Side-chain replacements in a nanobody designed against a bacterial DUF2924 domain-containing protein

The target was a bacterial DUF2924 domain-containing protein, with the sequence: MKPGTRLVREWKQQVHTVEVDTEGYQYKGTRYDSLSEIARLITGTRWSGPLFFGVKAKQSRQSTETQ

The starting nanobody, numbered sequentially rather than by an antibody scheme, was: QVQLVESGGGLVQAGGSLRLSCAVSGRSSSNAIMGWFRQAPGKEREFVATILVKYGTALYADSVKGRFTISRDTAKNMVFLQMNSLKIEDTALYYCAVMYLDDDDDPYSDSGYDYWGQGTQVTVSS

Here is the predicted structure of the unmutated complex.
């Protein structure tokens, strides 16, 4: 993902912004190595960060995943 | 076995303060998200505050923002909820919960917090 990219997601009427840089992801004044840490904090679930922030499309349902 | 034990609840007048504690045993919470939730009688459990223990980053429900503060002590494996300017509507059973971050993502599952405490009652009187 390009440095300088801003990822924005609304969740339960709150807007969350992540800035991508060459060293990771900046959220609320702290740098993280993983979008998934941020997404889990926001949602309280093990949601994938790339999926939550729309960087990665949902995958096909042919996998062994359950609901 | 991982166990969470809340303490610090009680009866307090509106406008007052309480500090809740949650002790985690059985596993370090240093690579975890910890949360506080509450449930009033006849209502669904609602989110109050959460903290990413490794970084100290916190999020709050709008209803408590500016009044409540979540914090942690990683050495003691504890998290805290400082509750100021308490209102009657803050009356509820307060739970702490933990989500460990060393598991893989699950892009199609809404698997939540791994372990929950039994709760500590907070009652706010006028």
């Amino acid at each position: 993902m390009k440095p300088g990219t801003r990822l924005v997601r609304e969740w339960k009427q709150q807007v969350h912004t992540v800035e991508v840089d060459t060293e990771g992801y900046q959220y609320k004044g702290t740098r993280y190595d993983s979008l998934s840490e941020i997404a889990r904090l926001i949602t309280g679930t093990r949601w994938s960060g790339p999926l939550f922030f729309g960087v990665k499309a949902k995958q096909s349902r042919q996998s062994t995943e359950t609901q | 076995q991982v166990q969470l034990v809340e303490s610090g609840g009680g009866l307090v007048q509106a406008g007052g303060s309480l500090r809740l504690s949650c002790a985690v045993s059985g596993r370090s919470s240093s690579n975890a998200i910890m949360g506080w939730f509450r449930q009033a009688p006849g209502k669904e459990r609602e989110f109050v505050a959460t903290i990413l223990v490794k970084y100290g980053t916190a999020l709050y429900a709008d209803s408590v923002k500016g009044r409540f503060t979540i914090s942690r002590d990683t050495a003691k494996n504890m998290v805290f909820l400082q509750m100021n300017s308490l209102k009657i509507e803050d009356t509820a059973l307060y739970y702490c919960a933990v989500m460990y971050l060393d598991d893989d993502d699950d892009p199609y599952s809404d698997s939540g917090y791994d372990y929950w405490g039994q709760g500590t009652q907070v009652t706010v009187s006028s």

All structures and changes in binding described here were computed, not measured.

1. The first design carried S109P in CDR3. The starting nanobody could not be placed reliably on the target, so Ser109 had no assignable contacts. Predicted binding with S109P held about level, and the starting sequence remained the running best. The variant's placement was also uncertain; proline restricts the backbone, but any stiffening of the loop brought no evident benefit by itself.

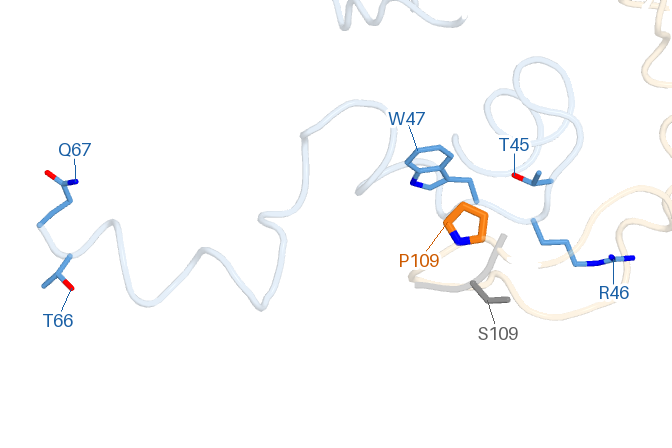
The S109P site, with the old side chain in gray, the new one in orange, and target residues Thr45, Arg46, Trp47, Thr66 and Gln67 in blue. Dashes in these pictures mark polar contacts in a single prediction; only those that persist from model to model count as bonds in the text.

2. D114W exchanged a CDR3 aspartate, whose partners were likewise unknown, for a bulky aromatic residue. The replacement appeared detrimental to predicted binding and was dropped. No dependable binding mode emerged, so the cost of losing the charge could not be separated from that of adding bulk.

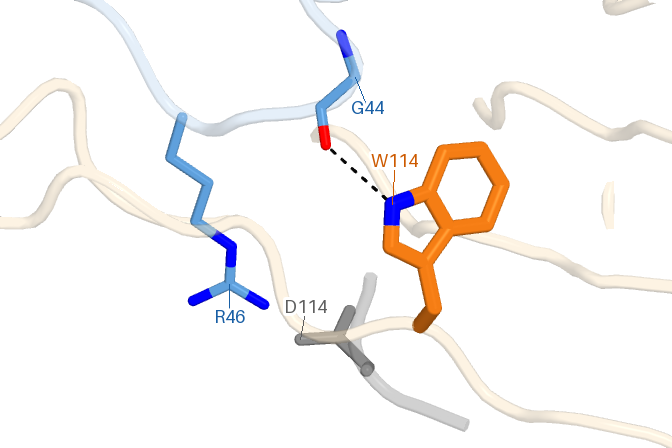
D114W beside target residues Gly44 and Arg46.

3. I33D put a carboxylate in place of a hydrophobic CDR1 side chain with no established contacts. Benchmarked against the running best, the variant ranked lower for predicted binding and was set aside. Its position on the target remained unresolved, and a preference for a nonpolar residue here was only a tentative inference.

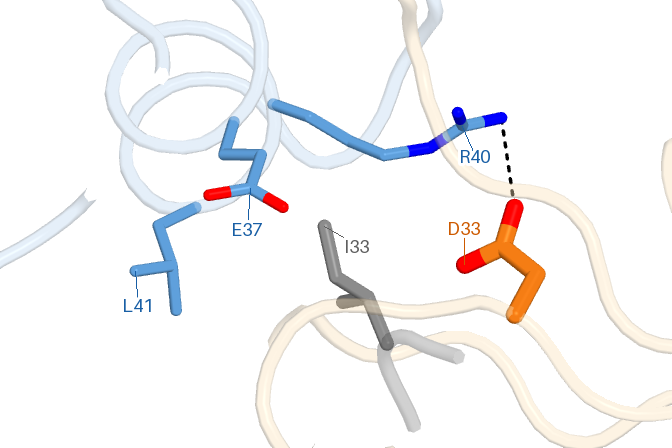
I33D with target residues Glu37, Arg40 and Leu41.

4. L59I replaced a CDR2 leucine, also without known partners, with its β-branched isomer. Modelled binding was essentially unchanged, and leucine was kept. The two residues share size and hydrophobicity, but with neither complex reliably defined, the tie said little about fit.

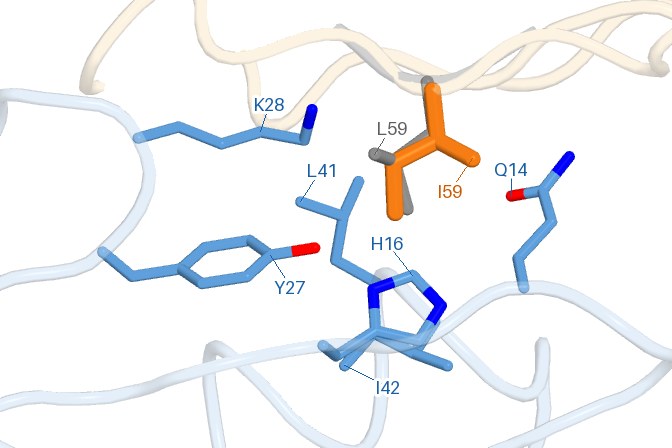
L59I among target residues Gln14, His16, Tyr27, Lys28, Leu41 and Ile42.

5. This design combined L52D in CDR2 with S109P in CDR3; neither original residue had assignable contacts. The pair appeared highly beneficial to predicted binding, and the design became the running best. In the now well-defined complex, Asp52 hydrogen-bonded to target Tyr32 and lay against Leu41, despite the nearby like charge of target Glu37, while Pro109 rested on target Trp47. Since S109P alone had changed little, L52D seemed necessary for the gain, perhaps because a directional bond helped to locate CDR2. Whether it would have sufficed without the proline was not tested.

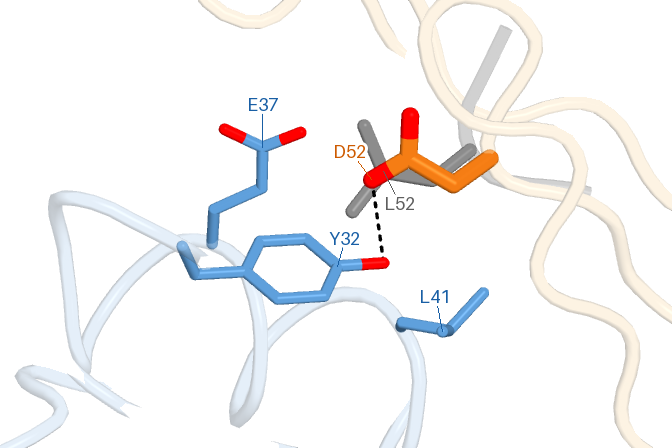
L52D with target residues Tyr32, Glu37 and Leu41.

6. Y108R altered a CDR3 tyrosine that had contacted target Gln59 and Arg61 and hydrogen-bonded to the backbone of the former. The variant ranked about equally with the running best for predicted binding and was not adopted. Arg108 only grazed target Arg46, and the binder's Asp103 and Asp105 lost their salt bridges to target Arg46 and Arg40, respectively. New packing of binder Leu59 on target Tyr27, and of binder Asp62 on target Gln14, may have offset these losses.

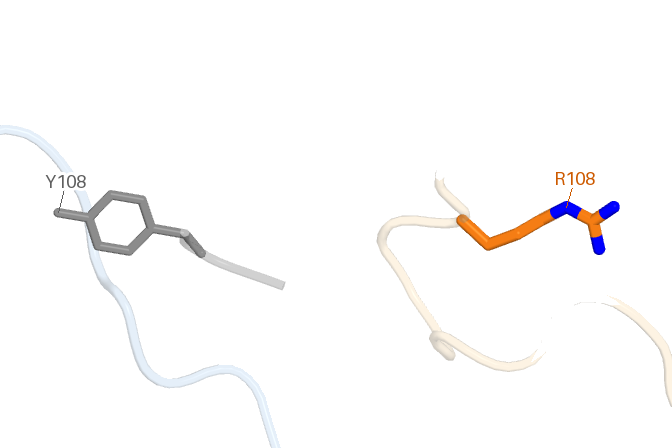
Y108R, with the old binder superimposed on the new pose and no target residue near enough to be drawn.

7. L59W enlarged a CDR2 residue that had nestled among target His16, Lys28, Leu41 and Ile42. Predicted binding worsened, and leucine stayed. Trp59 kept those neighbors, reached target Trp11, Lys12 and Gln14, and hydrogen-bonded to the Leu41 backbone. Further contacts formed elsewhere, but binder Asp103 lost its backbone hydrogen bond to target Arg40 and its salt bridge and packing with Arg46. The large ring probably shifted the nanobody, gaining local contact at the expense of CDR3.

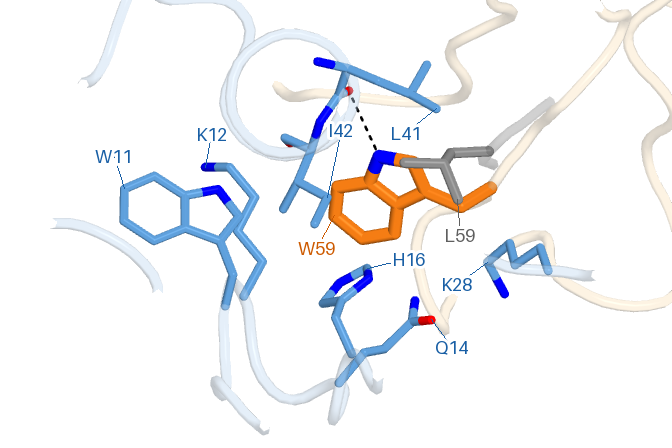
L59W surrounded by target residues Trp11, Lys12, Gln14, His16, Lys28, Leu41 and Ile42.

8. T50I removed the hydroxyl from a CDR2 position where threonine had leaned on target Leu41. The replacement appeared detrimental to computed binding and was discarded. The variant could no longer be positioned with confidence. Although isoleucine might seem a natural partner for a leucine, this site may have needed a polar group or lacked room for a larger β-branched residue.

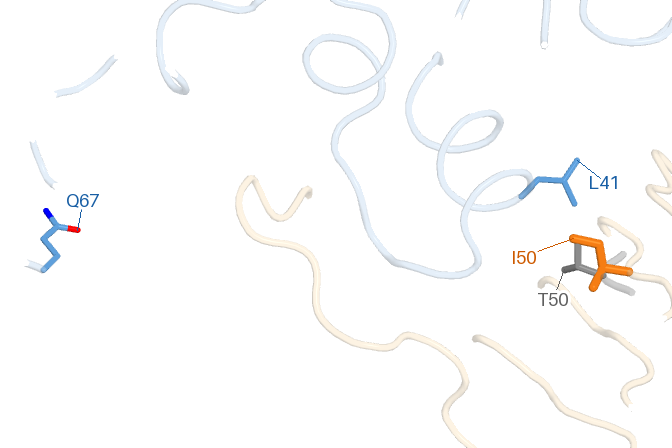
T50I near target residues Leu41 and Gln67.

9. L59K introduced a positive charge where leucine had met target His16, Lys28, Leu41 and Ile42. Against the running best, the variant ranked far lower for predicted binding and was rejected. No reliable complex was obtained. A plausible cause was the cost of burying an ammonium group beside two aliphatic side chains and the target's own Lys28.

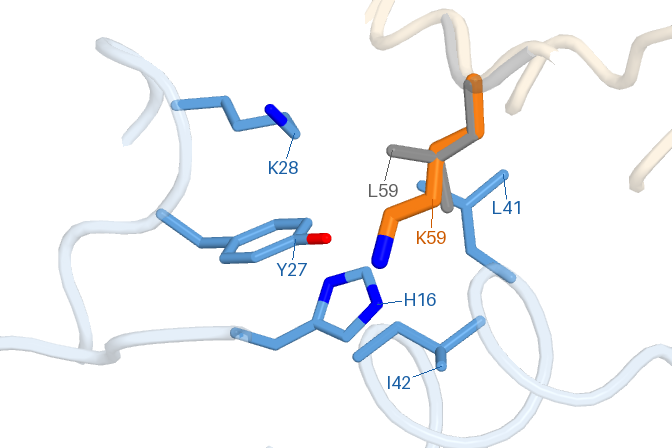
The L59K variant overlaid on the earlier design's pose, with target residues His16, Tyr27, Lys28, Leu41 and Ile42.

10. T50N placed an amide where the CDR2 threonine had touched target Leu41. Predicted binding improved, and the replacement joined L52D and S109P in the running best. Asn50 preserved the packing on Leu41 and added a hydrogen bond to its backbone, although binder Asp52 no longer lay against that residue. The amide, which extends farther than threonine's hydroxyl, probably supplied a bond that had been out of reach.

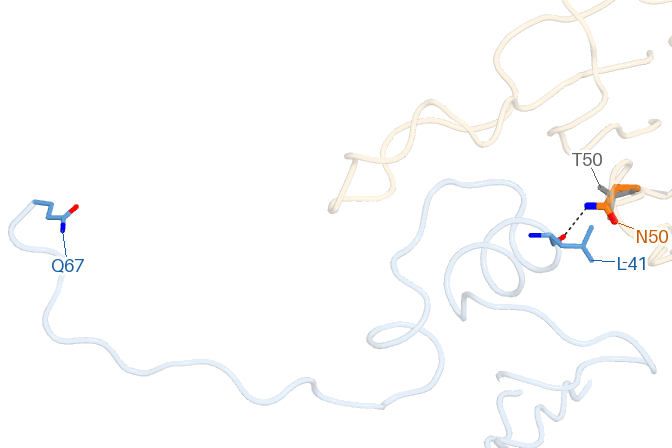
T50N near target residues Leu41 and Gln67.

11. S111Y installed an aromatic ring at a CDR3 serine that had only brushed target Gly44, Thr45 and Arg46. It appeared unfavorable for modelled binding, so serine was retained. Tyr111 made only marginal contact with Arg46. The ring thus found no surface to cover, though these sparse contacts did not explain the decline.

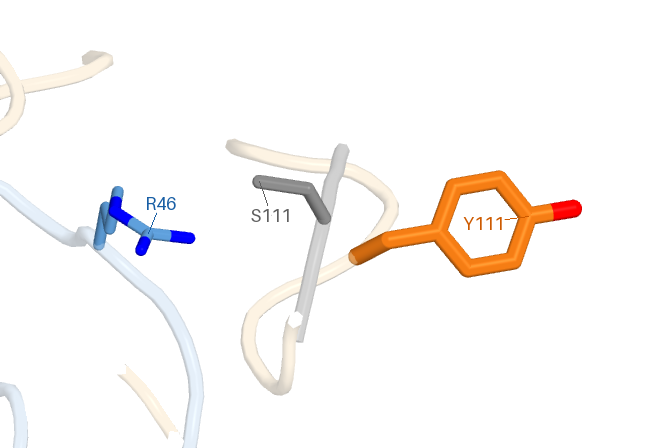
S111Y beside target Arg46.

12. D114H replaced the CDR3 aspartate that formed a salt bridge with target Arg46. Compared with the running best, the variant ranked much lower for predicted binding and was not kept. His114 still hydrogen-bonded to Arg46 and packed against it, but the ion pair was gone, and binder Met99 lost its packing on target Thr45 and Arg46. A largely neutral hydrogen-bonding partner apparently could not substitute for the negative charge.

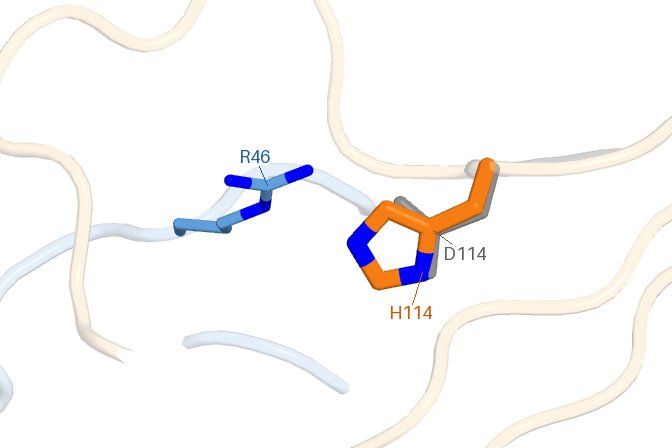
D114H beside target Arg46.

13. P109T exchanged the CDR3 proline, seated against target Thr45 and Trp47, for a more flexible, polar residue. Predicted binding worsened sharply, and proline stayed. Thr109 lay against target Arg46 instead, while binder Tyr55 gained contact with target Glu37. Proline rings stack well on tryptophan and constrain loops, and either property may have mattered in this background, even though S109P alone had done little for the starting nanobody.

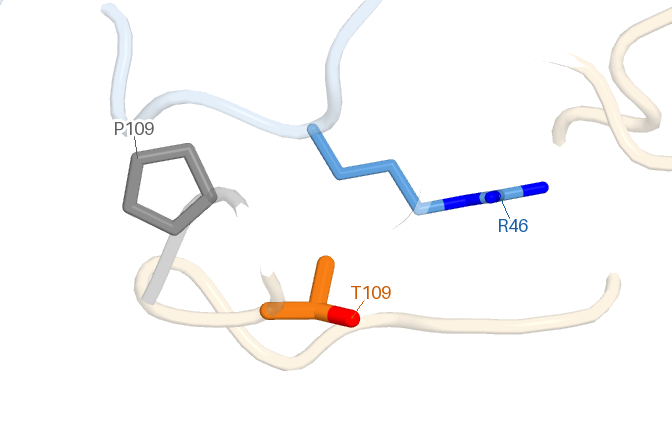
P109T and target Arg46, with the old binder superimposed on the new pose.

14. D114P substituted proline for the aspartate paired with target Arg46. The replacement appeared severely detrimental to predicted binding and was dropped. Pro114 made no persistent contact with the target, and binder Asn50 lost its packing on target Leu41. Backbone strain may have contributed, but the feature shared with the tryptophan and histidine variants was loss of the carboxylate.

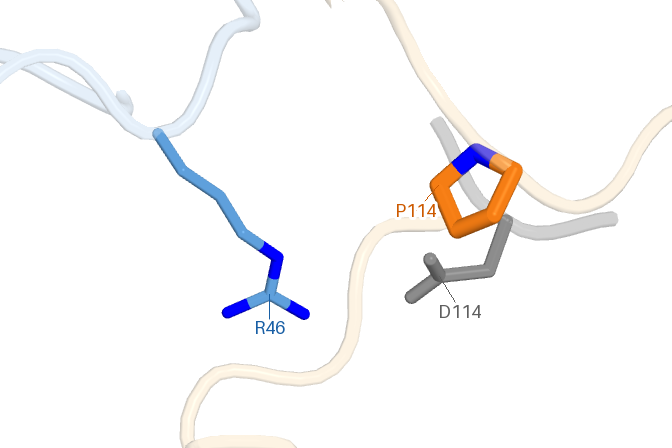
D114P beside target Arg46.

15. L59G removed the CDR2 side chain lying among target His16, Lys28, Leu41 and Ile42. The variant ranked far below the running best for computed binding and was set aside. Gly59 scarcely reached Lys28, and although binder Ala58 gained a backbone hydrogen bond to that lysine, binder Asn50 ceased to pack on Leu41. Together with the tryptophan and lysine results, this suggested a patch best filled by a medium-sized hydrophobic group.

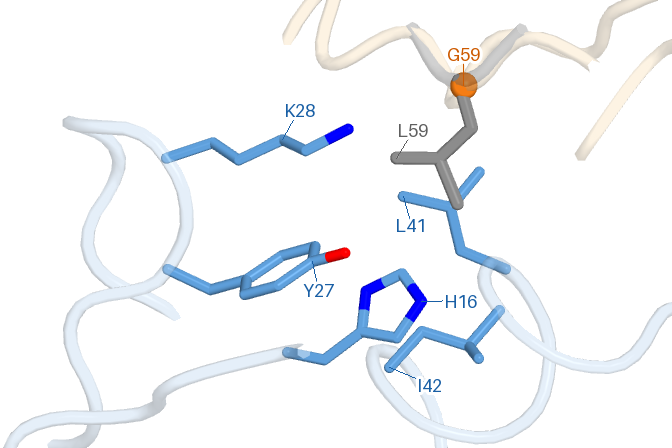
L59G among target residues His16, Tyr27, Lys28, Leu41 and Ile42.

16. I51L and T57H were made together in CDR2. Ile51 had only skimmed target Leu41, whereas Thr57 had contacted target Tyr27, Lys28 and Leu41 and hydrogen-bonded to Tyr32. Predicted binding with the pair fell steeply, and neither was carried forward. Leu51 remained peripheral. His57 lay against target Lys28, Thr30 and Tyr32 and bonded to Thr30 instead, while binder Leu59 lost contact with target His16. These changes hinted at a poorer fit around position 57, but the loss could not be assigned to either replacement alone.

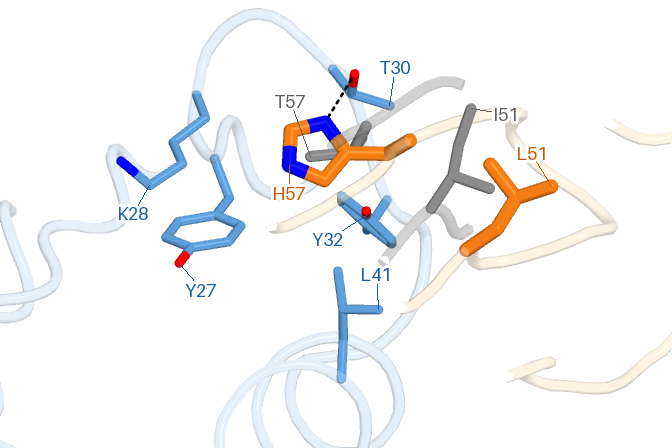
I51L and T57H with target residues Tyr27, Lys28, Thr30, Tyr32 and Leu41.

17. S111P constrained the CDR3 backbone at the serine bordering target Gly44, Thr45 and Arg46. It appeared detrimental to predicted binding, and the running best was unchanged. Pro111 made only glancing contact with Arg46. As with tyrosine, the contacts offered little explanation; a small, adaptable residue may simply have suited the loop's shape.

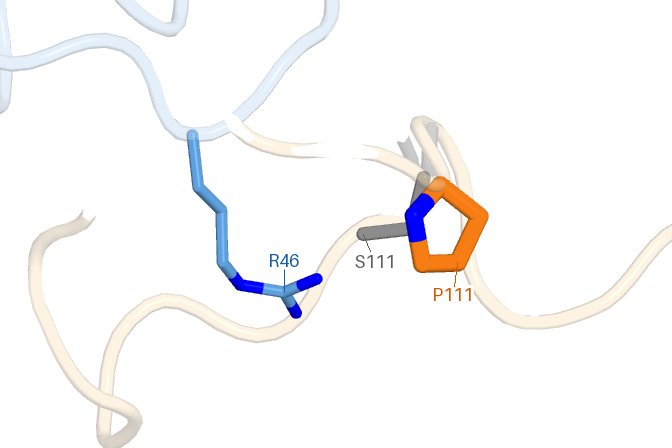
S111P beside target Arg46.

18. D106Y replaced a CDR3 aspartate that had been at the edge of contact with target Arg46. The variant ranked higher for predicted binding than the running best and took its place. Tyr106 packed against Arg46, and its backbone hydrogen-bonded to the backbones of target Arg46 and Ser48. Binder Asp110 also gained packing on Arg46 and a bond to its backbone, and binder Tyr55 met target Glu37. Aromatic rings pair well with arginine, and removing one of several consecutive negative charges may also have let the loop settle closer to the target.

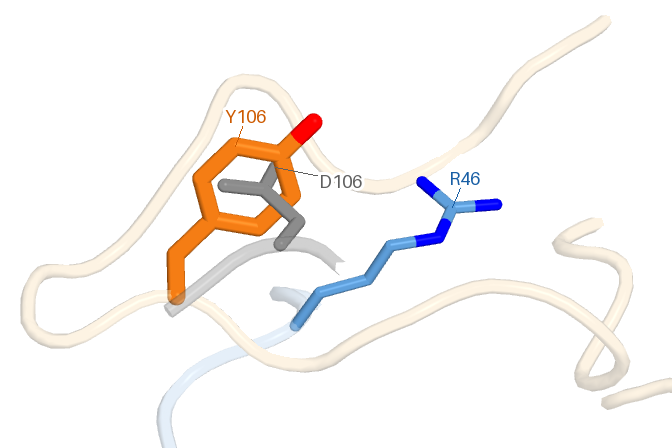
D106Y beside target Arg46.

The best design overall carried T50N, L52D, D106Y and S109P. It ranked far above the starting nanobody for predicted binding, and its interface was modelled with confidence.

Its sequence was: QVQLVESGGGLVQAGGSLRLSCAVSGRSSSNAIMGWFRQAPGKEREFVANIDVKYGTALYADSVKGRFTISRDTAKNMVFLQMNSLKIEDTALYYCAVMYLDDDDYPYPDSGYDYWGQGTQVTVSS

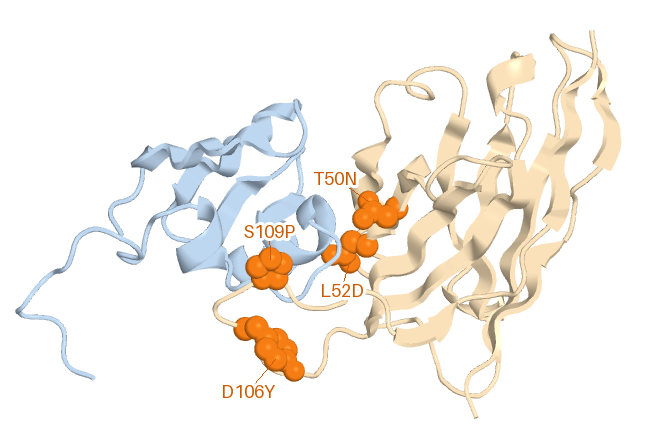
The final complex, with the target in pale blue, the binder in pale orange, and side chains that differ from the start as orange spheres.

Taken together, the predictions favored a binder that engaged two regions of the target. Around target Leu41, CDR2 did best with a medium-sized aliphatic residue at position 59 and an asparagine at 50 that could reach the target backbone. Ile51 and Thr57 were best left in place, although they were tested only as a pair. Asp52 accompanied the appearance of a defined complex, but its final role was unclear: it remained near target Glu37, while binder Thr57 supplied the hydrogen bond to target Tyr32. In CDR1, the nonpolar Ile33 covered target Arg40 and Leu41.

Around target Arg46 and Trp47, the predictions favored a carboxylate at binder position 114, proline at 109, tyrosine at 106 and the small serine at 111. The binder's Asp103 and Asp110 also formed salt bridges with target Arg46, as did Asp105 with target Arg40, although none was tested by replacement. The models disfavored a charge at 33 or 59, a very large or absent side chain at 59, isoleucine at 50, threonine at 109, tyrosine or proline at 111, and every tested loss of the acid at 114. Extra contact in one region did not improve predicted binding when it came at the expense of the other.